# Mutating a helical minibinder against a Knr4/Smi1-like protein

A tryptophan stood out at this site, on a glutamate-rich helix beside strands and acidic loops. It belonged to the target, a Knr4/Smi1-like domain-containing protein from Actinomycetes, which was paired with a 67-residue minibinder. Every structure and binding effect described here was predicted by computation, not measured.

Target sequence: MTDDPDRPEDTMHWAVEELGRVMRPPAGGGDTVDWEALRAETGWELPVDYRDFVAVYGLGAIGDSIGILTPAFGGYPYEDHLLHGTEWPPEDGTLTWASNEAGDDFLWTCVGEPDEWRVVFRPRNRRGEHQYDMGMAEFLLRLVRREIRPPLGAELEFPATFVSWREEETRLLDEDGDLEGF

Starting binder: ERNYFRLMYKFLKKQAEDIIESIMDLIEKLKNGDSDDDEKKIKKIIKLAEDLERLIKLMEKIEEKMQ

Predicted starting complex, target first:
């Protein structure tokens, strides 16, 4: 509790740290993104909690249902799932950072500095958009803890686990050898 | 089978569609002869086509898991 607040470069965003205690990060870590190059090429600067989430978890699915989008920078398999080739500022002032198979979107309203961006859950039918006065990592933490319950169109599995698409891609491409072992 | 395979496939398909659009846009620019960067554009098309082939192979593997 008495950690020195003057050392921000050593500090993981609190919500990502807490999330790691209730949803195991992939053993190989998340995605490595050159955030400086991303900003130079696209103009996008993204919230610290999102960047920390990407470093710890990366591109993948939460609870067998919610797909988290990350930017691809430097090629396949990390084609840009987040920005889709856009440049700052976004045309409609929002950016979707996750979705599910029901077509629900999890997005930011990109108002103010990136760390001030707030979460909106936009159900497929667009009725009752749900605003949360928090960033994406806190939103995910509260979702996984069942402290908030947006009206999801697709069932979220609990206890929520994270599946890294990087690790799944590797497994899928290597599986032909596994069939020989029976 | 895991539900996330359908989500993963959906995102990869969107990515493949975006790659196809990028290739088509570059081809149109080459047809118009508007740039002294034609060699750079051709190299990019080749890279995108290689990426598309890899995506299609991955999508086929995922389809096997979803049946």
């Amino acid at each position: 509790m008495t950690d020195d607040p003057d050392r921000p470069e050593d500090t993981m965003h609190w919500a990502v740290e807490e999330l790691g205690r209730v949803m195991r990060p992939p053993a190989g870590g998340g995605d490595t993104v050159d955030w400086e190059a991303l900003r130079a090429e696209t103009g996008w600067e993204l919230p610290v909690d999102y960047r920390d989430f990407v470093a710890v978890y990366g591109l993948g699915a939460i609870g067998d249902s919610i797909g988290i989008l990350t930017p691809a920078f430097g090629g396949y398999p990390y084609e840009d799932h987040l920005l889709h080739g856009t440049e700052w500022p976004p045309e409609d002032g929002t950016l979707t950072w996750a979705s599910n198979e029901a077509g629900d979107d999890f997005l930011w309203t990109c108002v103010g500095e990136p760390d001030e961006w707030r979460v909106v859950f936009r159900p497929r039918n667009r009725r009752g958009e749900h605003q949360y006065d928090m960033g994406m990592a806190e939103f995910l933490l509260r979702l996984v803890r069942r402290e908030i319950r947006p009206p999801l169109g697709a069932e979220l599995e609990f206890p929520a686990t994270f599946v890294s698409w990087r690790e799944e891609e590797t497994r899928l491409l290597d599986e032909d050898g596994d069939l020989e072992g029976f | 089978e895991r539900n996330y395979f359908r989500l993963m496939y959906k995102f990869l398909k969107k990515q493949a569609e975006d790659i196809i659009e990028s290739i088509m846009d570059l081809i149109e620019k080459l047809k118009n002869g508007d740039s002294d960067d034609d060699e750079k554009k051709i190299k990019k098309i080749i890279k995108l086509a290689e990426d598309l082939e890899r995506l299609i192979k991955l999508m086929e593997k995922i389809e096997e898991k979803m049946q």

The binder's first helix lay across the target's strands and Trp165, while its second met target Leu172 and Leu173. Each candidate was made from the best design so far, the incumbent, and compared with it. All mutations were in the binder.

## Q15S

Q15S was predicted to strengthen binding greatly. In the first helix, Gln15 had rested against target His81; serine hydrogen-bonded to it instead. Binder Phe11 also gained contact with target Leu59 and His81, so the shorter polar side chain may have let the helix settle closer. This candidate became the incumbent.

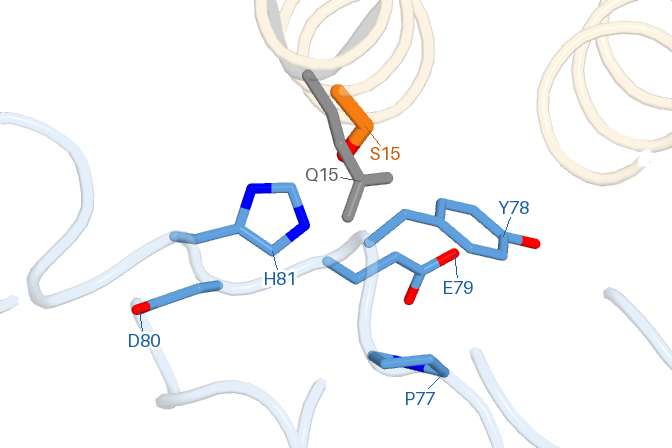
Q15S near target Glu79 and His81, with the old side chain gray, the new one orange and target residues blue. The close-ups each come from a single predicted structure, whose polar contacts are dashed; the description keeps to bonds found in a majority of the models.

## M8L

A large loss of affinity was expected from M8L, and it was dropped. Met8, in the first helix, had reached target Trp165, Glu168 and Glu169, whereas branched leucine kept only Trp165. Binder Ile19 and Asp51 also lost target Tyr78, so the cost may not have been purely local.

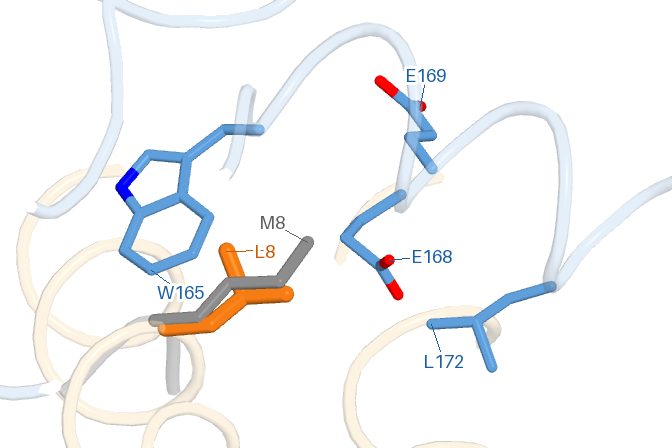
M8L with target Trp165, Glu168, Glu169 and Leu172.

## K65N

K65N was predicted to diminish binding and was not kept. Near the end of the second helix, Lys65 had lain along target Leu172 and formed a salt bridge with Glu175. Short, neutral asparagine only grazed the leucine, suggesting that both length and charge mattered.

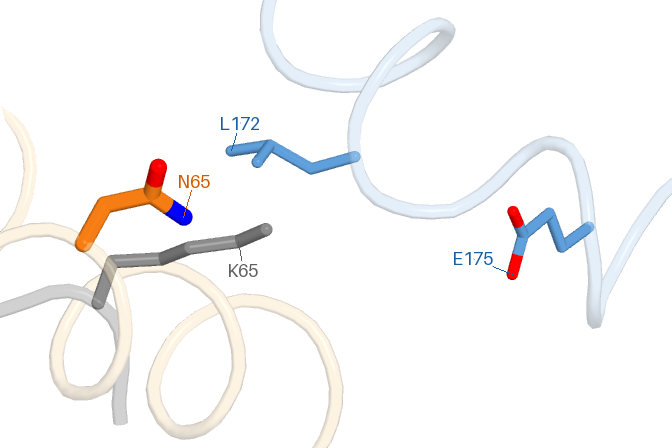
K65N with target Leu172 and Glu175.

## Y4N

Y4N was expected to leave affinity about the same, so the incumbent stayed. Early in the first helix, Tyr4 had contacted target Asp64, Val163 and Glu168, hydrogen-bonding to the last. Asparagine made a backbone hydrogen bond with Asp64 and another bond with Trp165, perhaps compensating for the missing ring.

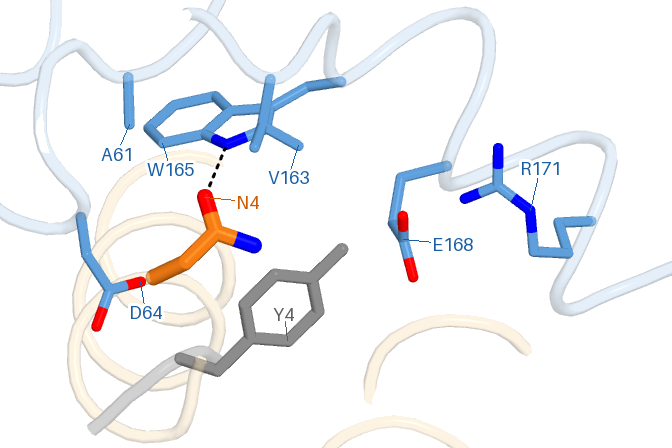
Y4N with target Asp64, Val163, Trp165 and Glu168.

## Y4R, M8L and D51R

Together, Y4R, M8L and D51R were predicted to weaken binding and were set aside. Arg4 gained a salt bridge to target Glu168 but lost Val163, and Leu8 again touched only Trp165. In the second helix, position 51 traded target Tyr78 for Pro77. M8L alone had fared worse, so the arginines may have offset some of its cost.

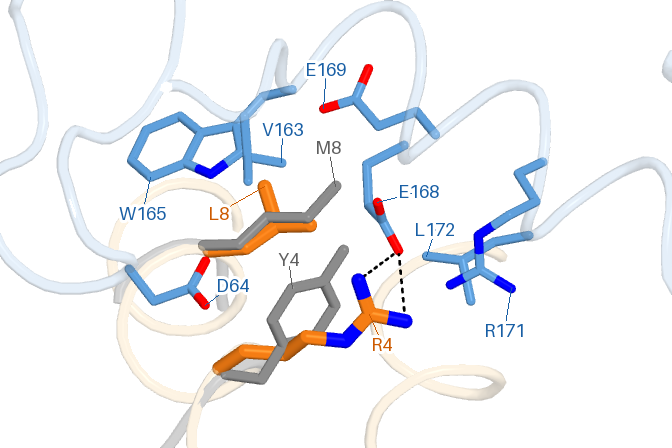
Y4R and M8L with target Asp64, Trp165 and Glu168.

## Y4H, L7A and I19A

The combination of Y4H, L7A and I19A was expected to reduce affinity and was discarded. His4 preserved the tyrosine's contacts. Ala7 touched only target Ser65 where leucine had reached Ile66, Glu101 and Trp165, and Ala19 let go of Tyr78. The binder shifted, plausibly because its first helix had lost hydrophobic bulk, though no mutation was isolated.

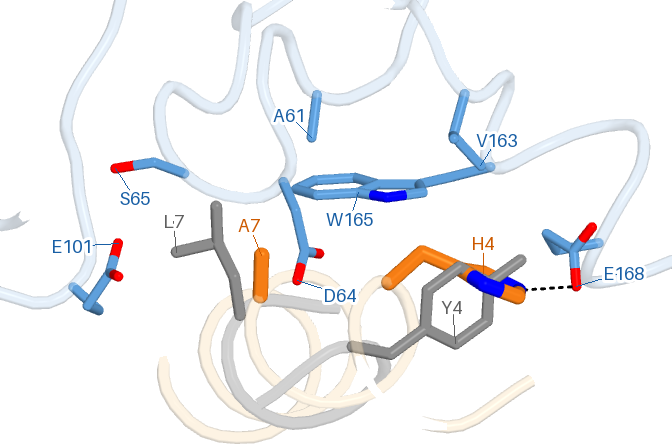
Y4H and L7A with target Asp64, Ser65, Glu101 and Trp165.

## N3T, R6N and L58Q

N3T, R6N and L58Q were predicted to diminish binding sharply, and none was retained. The candidate could not be placed reliably on the target. Asn3 and Arg6 had made only glancing contacts, whereas Leu58, in the second helix, had nestled against target Glu169, Leu172 and Leu173. That made polar Gln58 the likeliest, though unproven, cause.

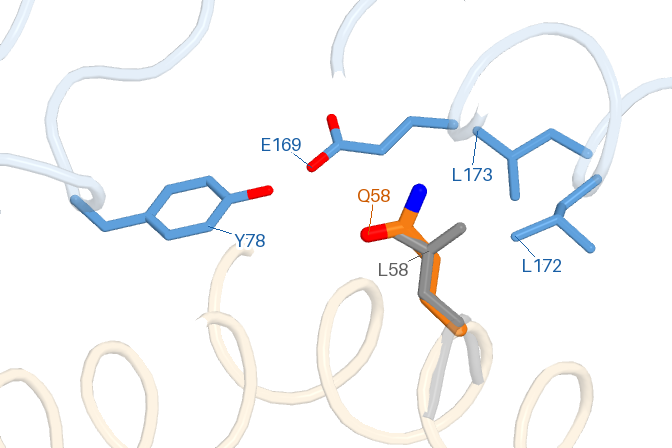
L58Q, with the variant laid onto the earlier pose, beside target Glu169, Leu172 and Leu173.

## E21K

Binding was predicted to weaken with E21K, leaving the incumbent in place. Glu21, in the first helix, had merely brushed target His84, and lysine found no lasting partner. Binder Tyr4, Met8 and Phe11 each lost some contact, but why this peripheral charge reversal affected them was unclear.

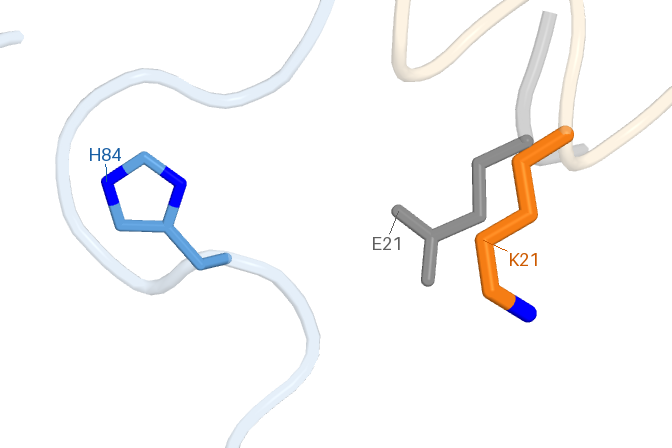
E21K beside target His84.

## M8L, K47S and L58R

M8L, K47S and L58R were expected to reduce affinity severely and went no further. No dependable binding mode emerged. Binder Lys47 had lacked a stable target contact, and M8L had already been costly alone. Arg58 may have added to the damage by putting charge against the target's leucines.

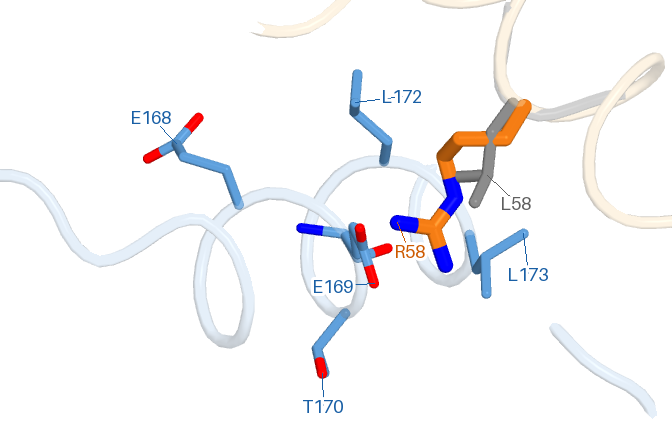
L58R, with the variant laid onto the earlier pose, beside target Glu169, Leu172 and Leu173.

## L58D

On its own, L58D was predicted to weaken binding drastically, and it was rejected. The binder's placement became uncertain. Aspartate would remove hydrophobic cover from target Leu172 and Leu173 and bring negative charge near Glu169. With the glutamine and arginine candidates, this suggested that position 58 needed a nonpolar side chain.

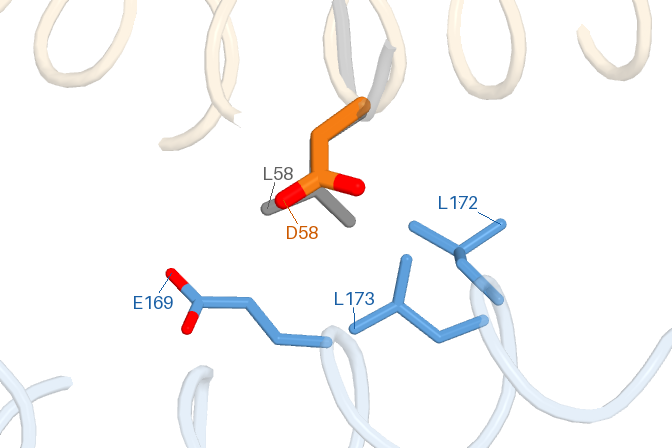
L58D, with the variant laid onto the earlier pose, beside target Glu169, Leu172 and Leu173.

## M8A, L12F and E21K

A steep drop in affinity was expected for M8A, L12F and E21K, so the incumbent stood. The complex could not be modelled with confidence. Alanine offered little to cover target Trp165, while phenylalanine added bulk where Leu12 had just skimmed target Glu169. Either could have compounded the earlier cost of E21K.

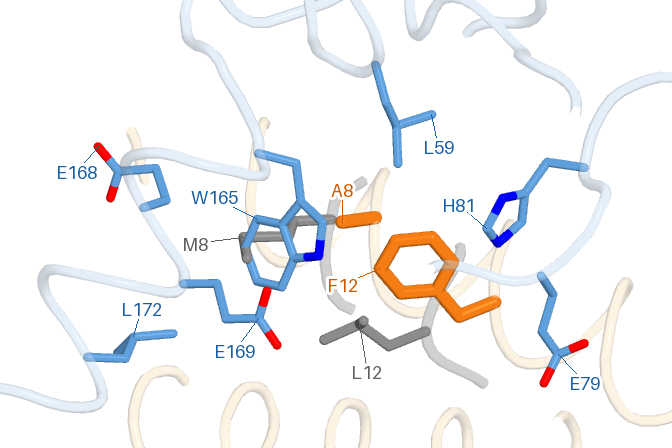
M8A and L12F with target His81, Trp165 and Glu169.

## E1S, N3Q and D51R

E1S, N3Q and D51R were predicted to boost binding, and all were carried into a new incumbent. Ser1 lightly touched target Asp64, where Glu1 had held no steady contact. Gln3 hydrogen-bonded to the backbone of target Asp64 and Glu155, improving on Asn3's glancing contacts. Arg51 left target Tyr78 for Tyr76 and formed salt bridges with Glu79 and Glu169, while binder Tyr4 gained a hydrogen bond to Trp165.

Longer reach and less negative charge plausibly suited this acidic surface, but no single mutation could be credited.

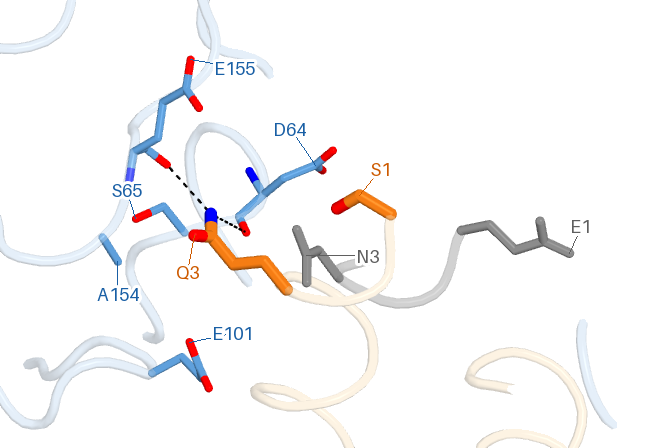
N3Q and E1S with target Asp64, Glu101 and Glu155.

## Y4R, F11M and K57R

Y4R, F11M and K57R were expected to reduce affinity and were not adopted. Arg4 formed salt bridges with target Asp64 and Glu168 but gave up Ala61 and Trp165. Met11 lost Phe11's contacts with target Leu59 and Gly67, while Arg57 leaned more fully on Leu173. The new charge pairs apparently did not repay the lost packing.

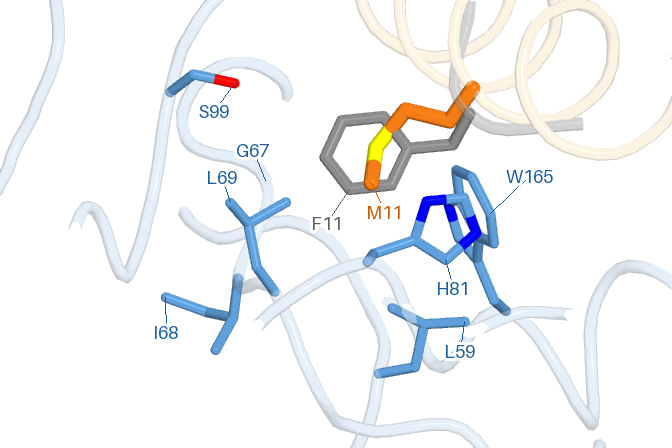
F11M with target Leu59, Gly67, Leu69, His81 and Trp165.

## F11M

Alone, F11M was predicted to diminish binding greatly, so phenylalanine stayed. Methionine kept target Leu69, His81 and Trp165 but again missed Leu59 and Gly67, and binder Leu7 lost target Ile66. A broad, rigid ring seemed to fill this hydrophobic patch better than a flexible chain. The previous candidate's arginines may have softened the loss.

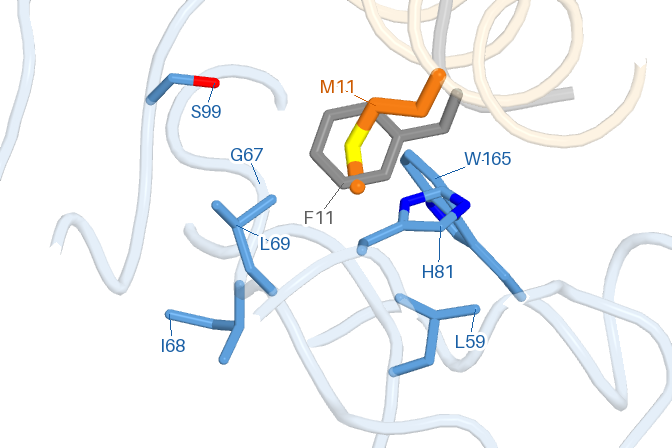
F11M with target Leu59, Gly67, Leu69, His81 and Trp165.

## M8L

In this incumbent, M8L was expected to leave affinity essentially unchanged, and it was not taken up. Met8 had contacted target Trp165, Glu168 and Leu172, while leucine once more kept only Trp165. Those contacts did not explain the contrast with the earlier large penalty; the mutations adopted since may have made position 8 more forgiving.

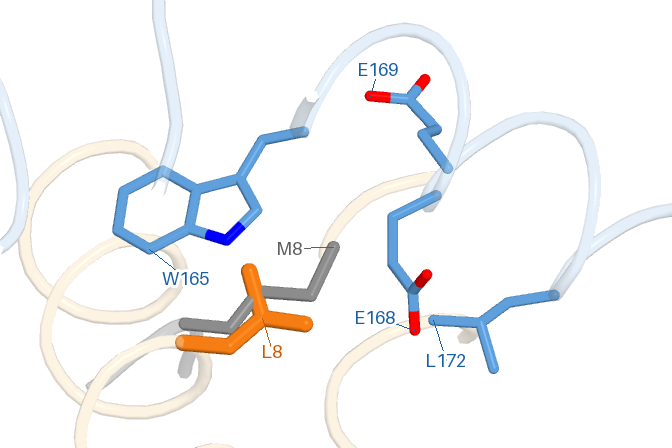
M8L with target Trp165, Glu168, Glu169 and Leu172.

## Q3N, D18S and R51E

Q3N, D18S and R51E were predicted to weaken binding substantially, and the incumbent was retained. Asn3 still touched target Asp64 but lacked glutamine's hydrogen bonds to the backbone. Position 18 exchanged target His84 for Tyr78. Glu51 hydrogen-bonded to Tyr78 but lost the salt bridges to target Glu79 and Glu169, whose charge it probably opposed by repulsion.

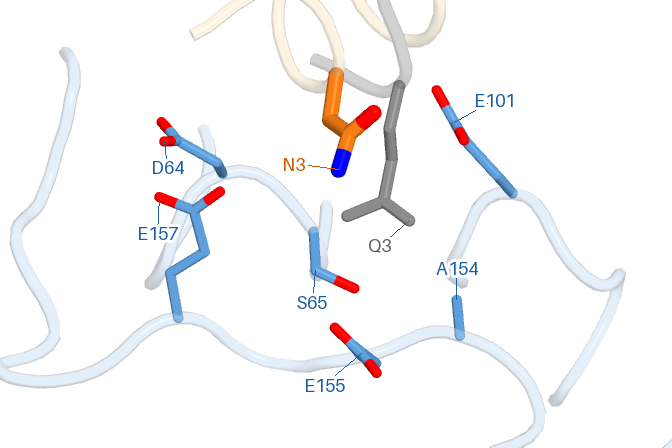
Q3N with target Asp64 and Glu155.

## E21R, R51N and K57P

Affinity was expected to fall sharply with E21R, R51N and K57P, which were discarded. Arg21 and Pro57 lost the faint contacts their predecessors had made with target His84 and Leu173. Asn51 rested on target Tyr78 without arginine's salt bridges. Proline may also have disturbed the second helix just before Leu58, though these effects could not be separated.

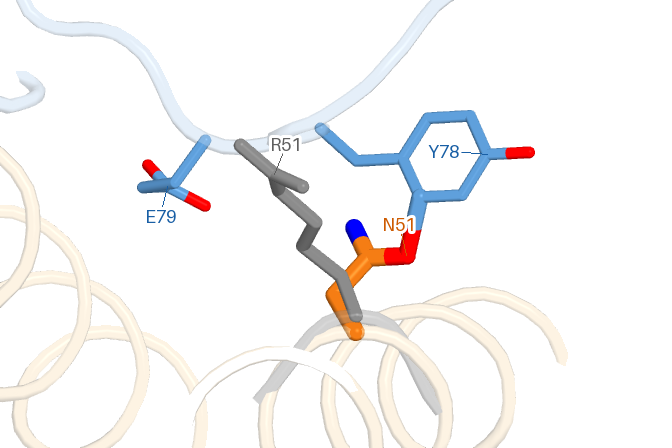
R51N, with the old binder laid onto the new pose, beside target Tyr78 and Glu79.

## The resulting design

The best design carried E1S, N3Q, Q15S and D51R. It was predicted to bind far more strongly than the starting binder, with a confidently modelled interface.

Final binder: SRQYFRLMYKFLKKSAEDIIESIMDLIEKLKNGDSDDDEKKIKKIIKLAERLERLIKLMEKIEEKMQ

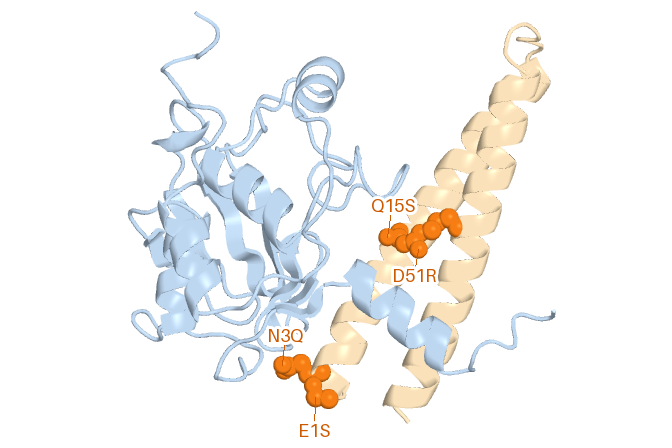
The final complex, with the target pale blue, the binder pale orange and side chains differing from the start as orange spheres.

## What this target wanted from a binder

The predictions favored a hydrophobic anchor on each binder helix: aromatic Phe11 among target Leu59, Gly67, Leu69 and Trp165, and nonpolar Leu58 against target Leu172 and Leu173. Binder Leu7 and Met8 added cover around Trp165. Methionine was the safer choice at position 8, although leucine was tolerated in one background, and position 4 accepted asparagine as well as tyrosine.

Around the anchors, the models favored small, polar Ser15 beside target His81 and long, basic Lys65 reaching target Glu175. Binder Gln3, bonding to the target backbone, and Arg51, bridging target Glu79 and Glu169, also looked useful, though they were never tested singly.

The predictions argued against polar or charged residues at binder position 58, losing the ring at 11, trimming 7 or 8 to alanine, and probably acid at 51 or proline in the second helix. Despite the target's acidity, added positive charge was no general remedy, and it appeared useful only where it reached a partner without sacrificing packing.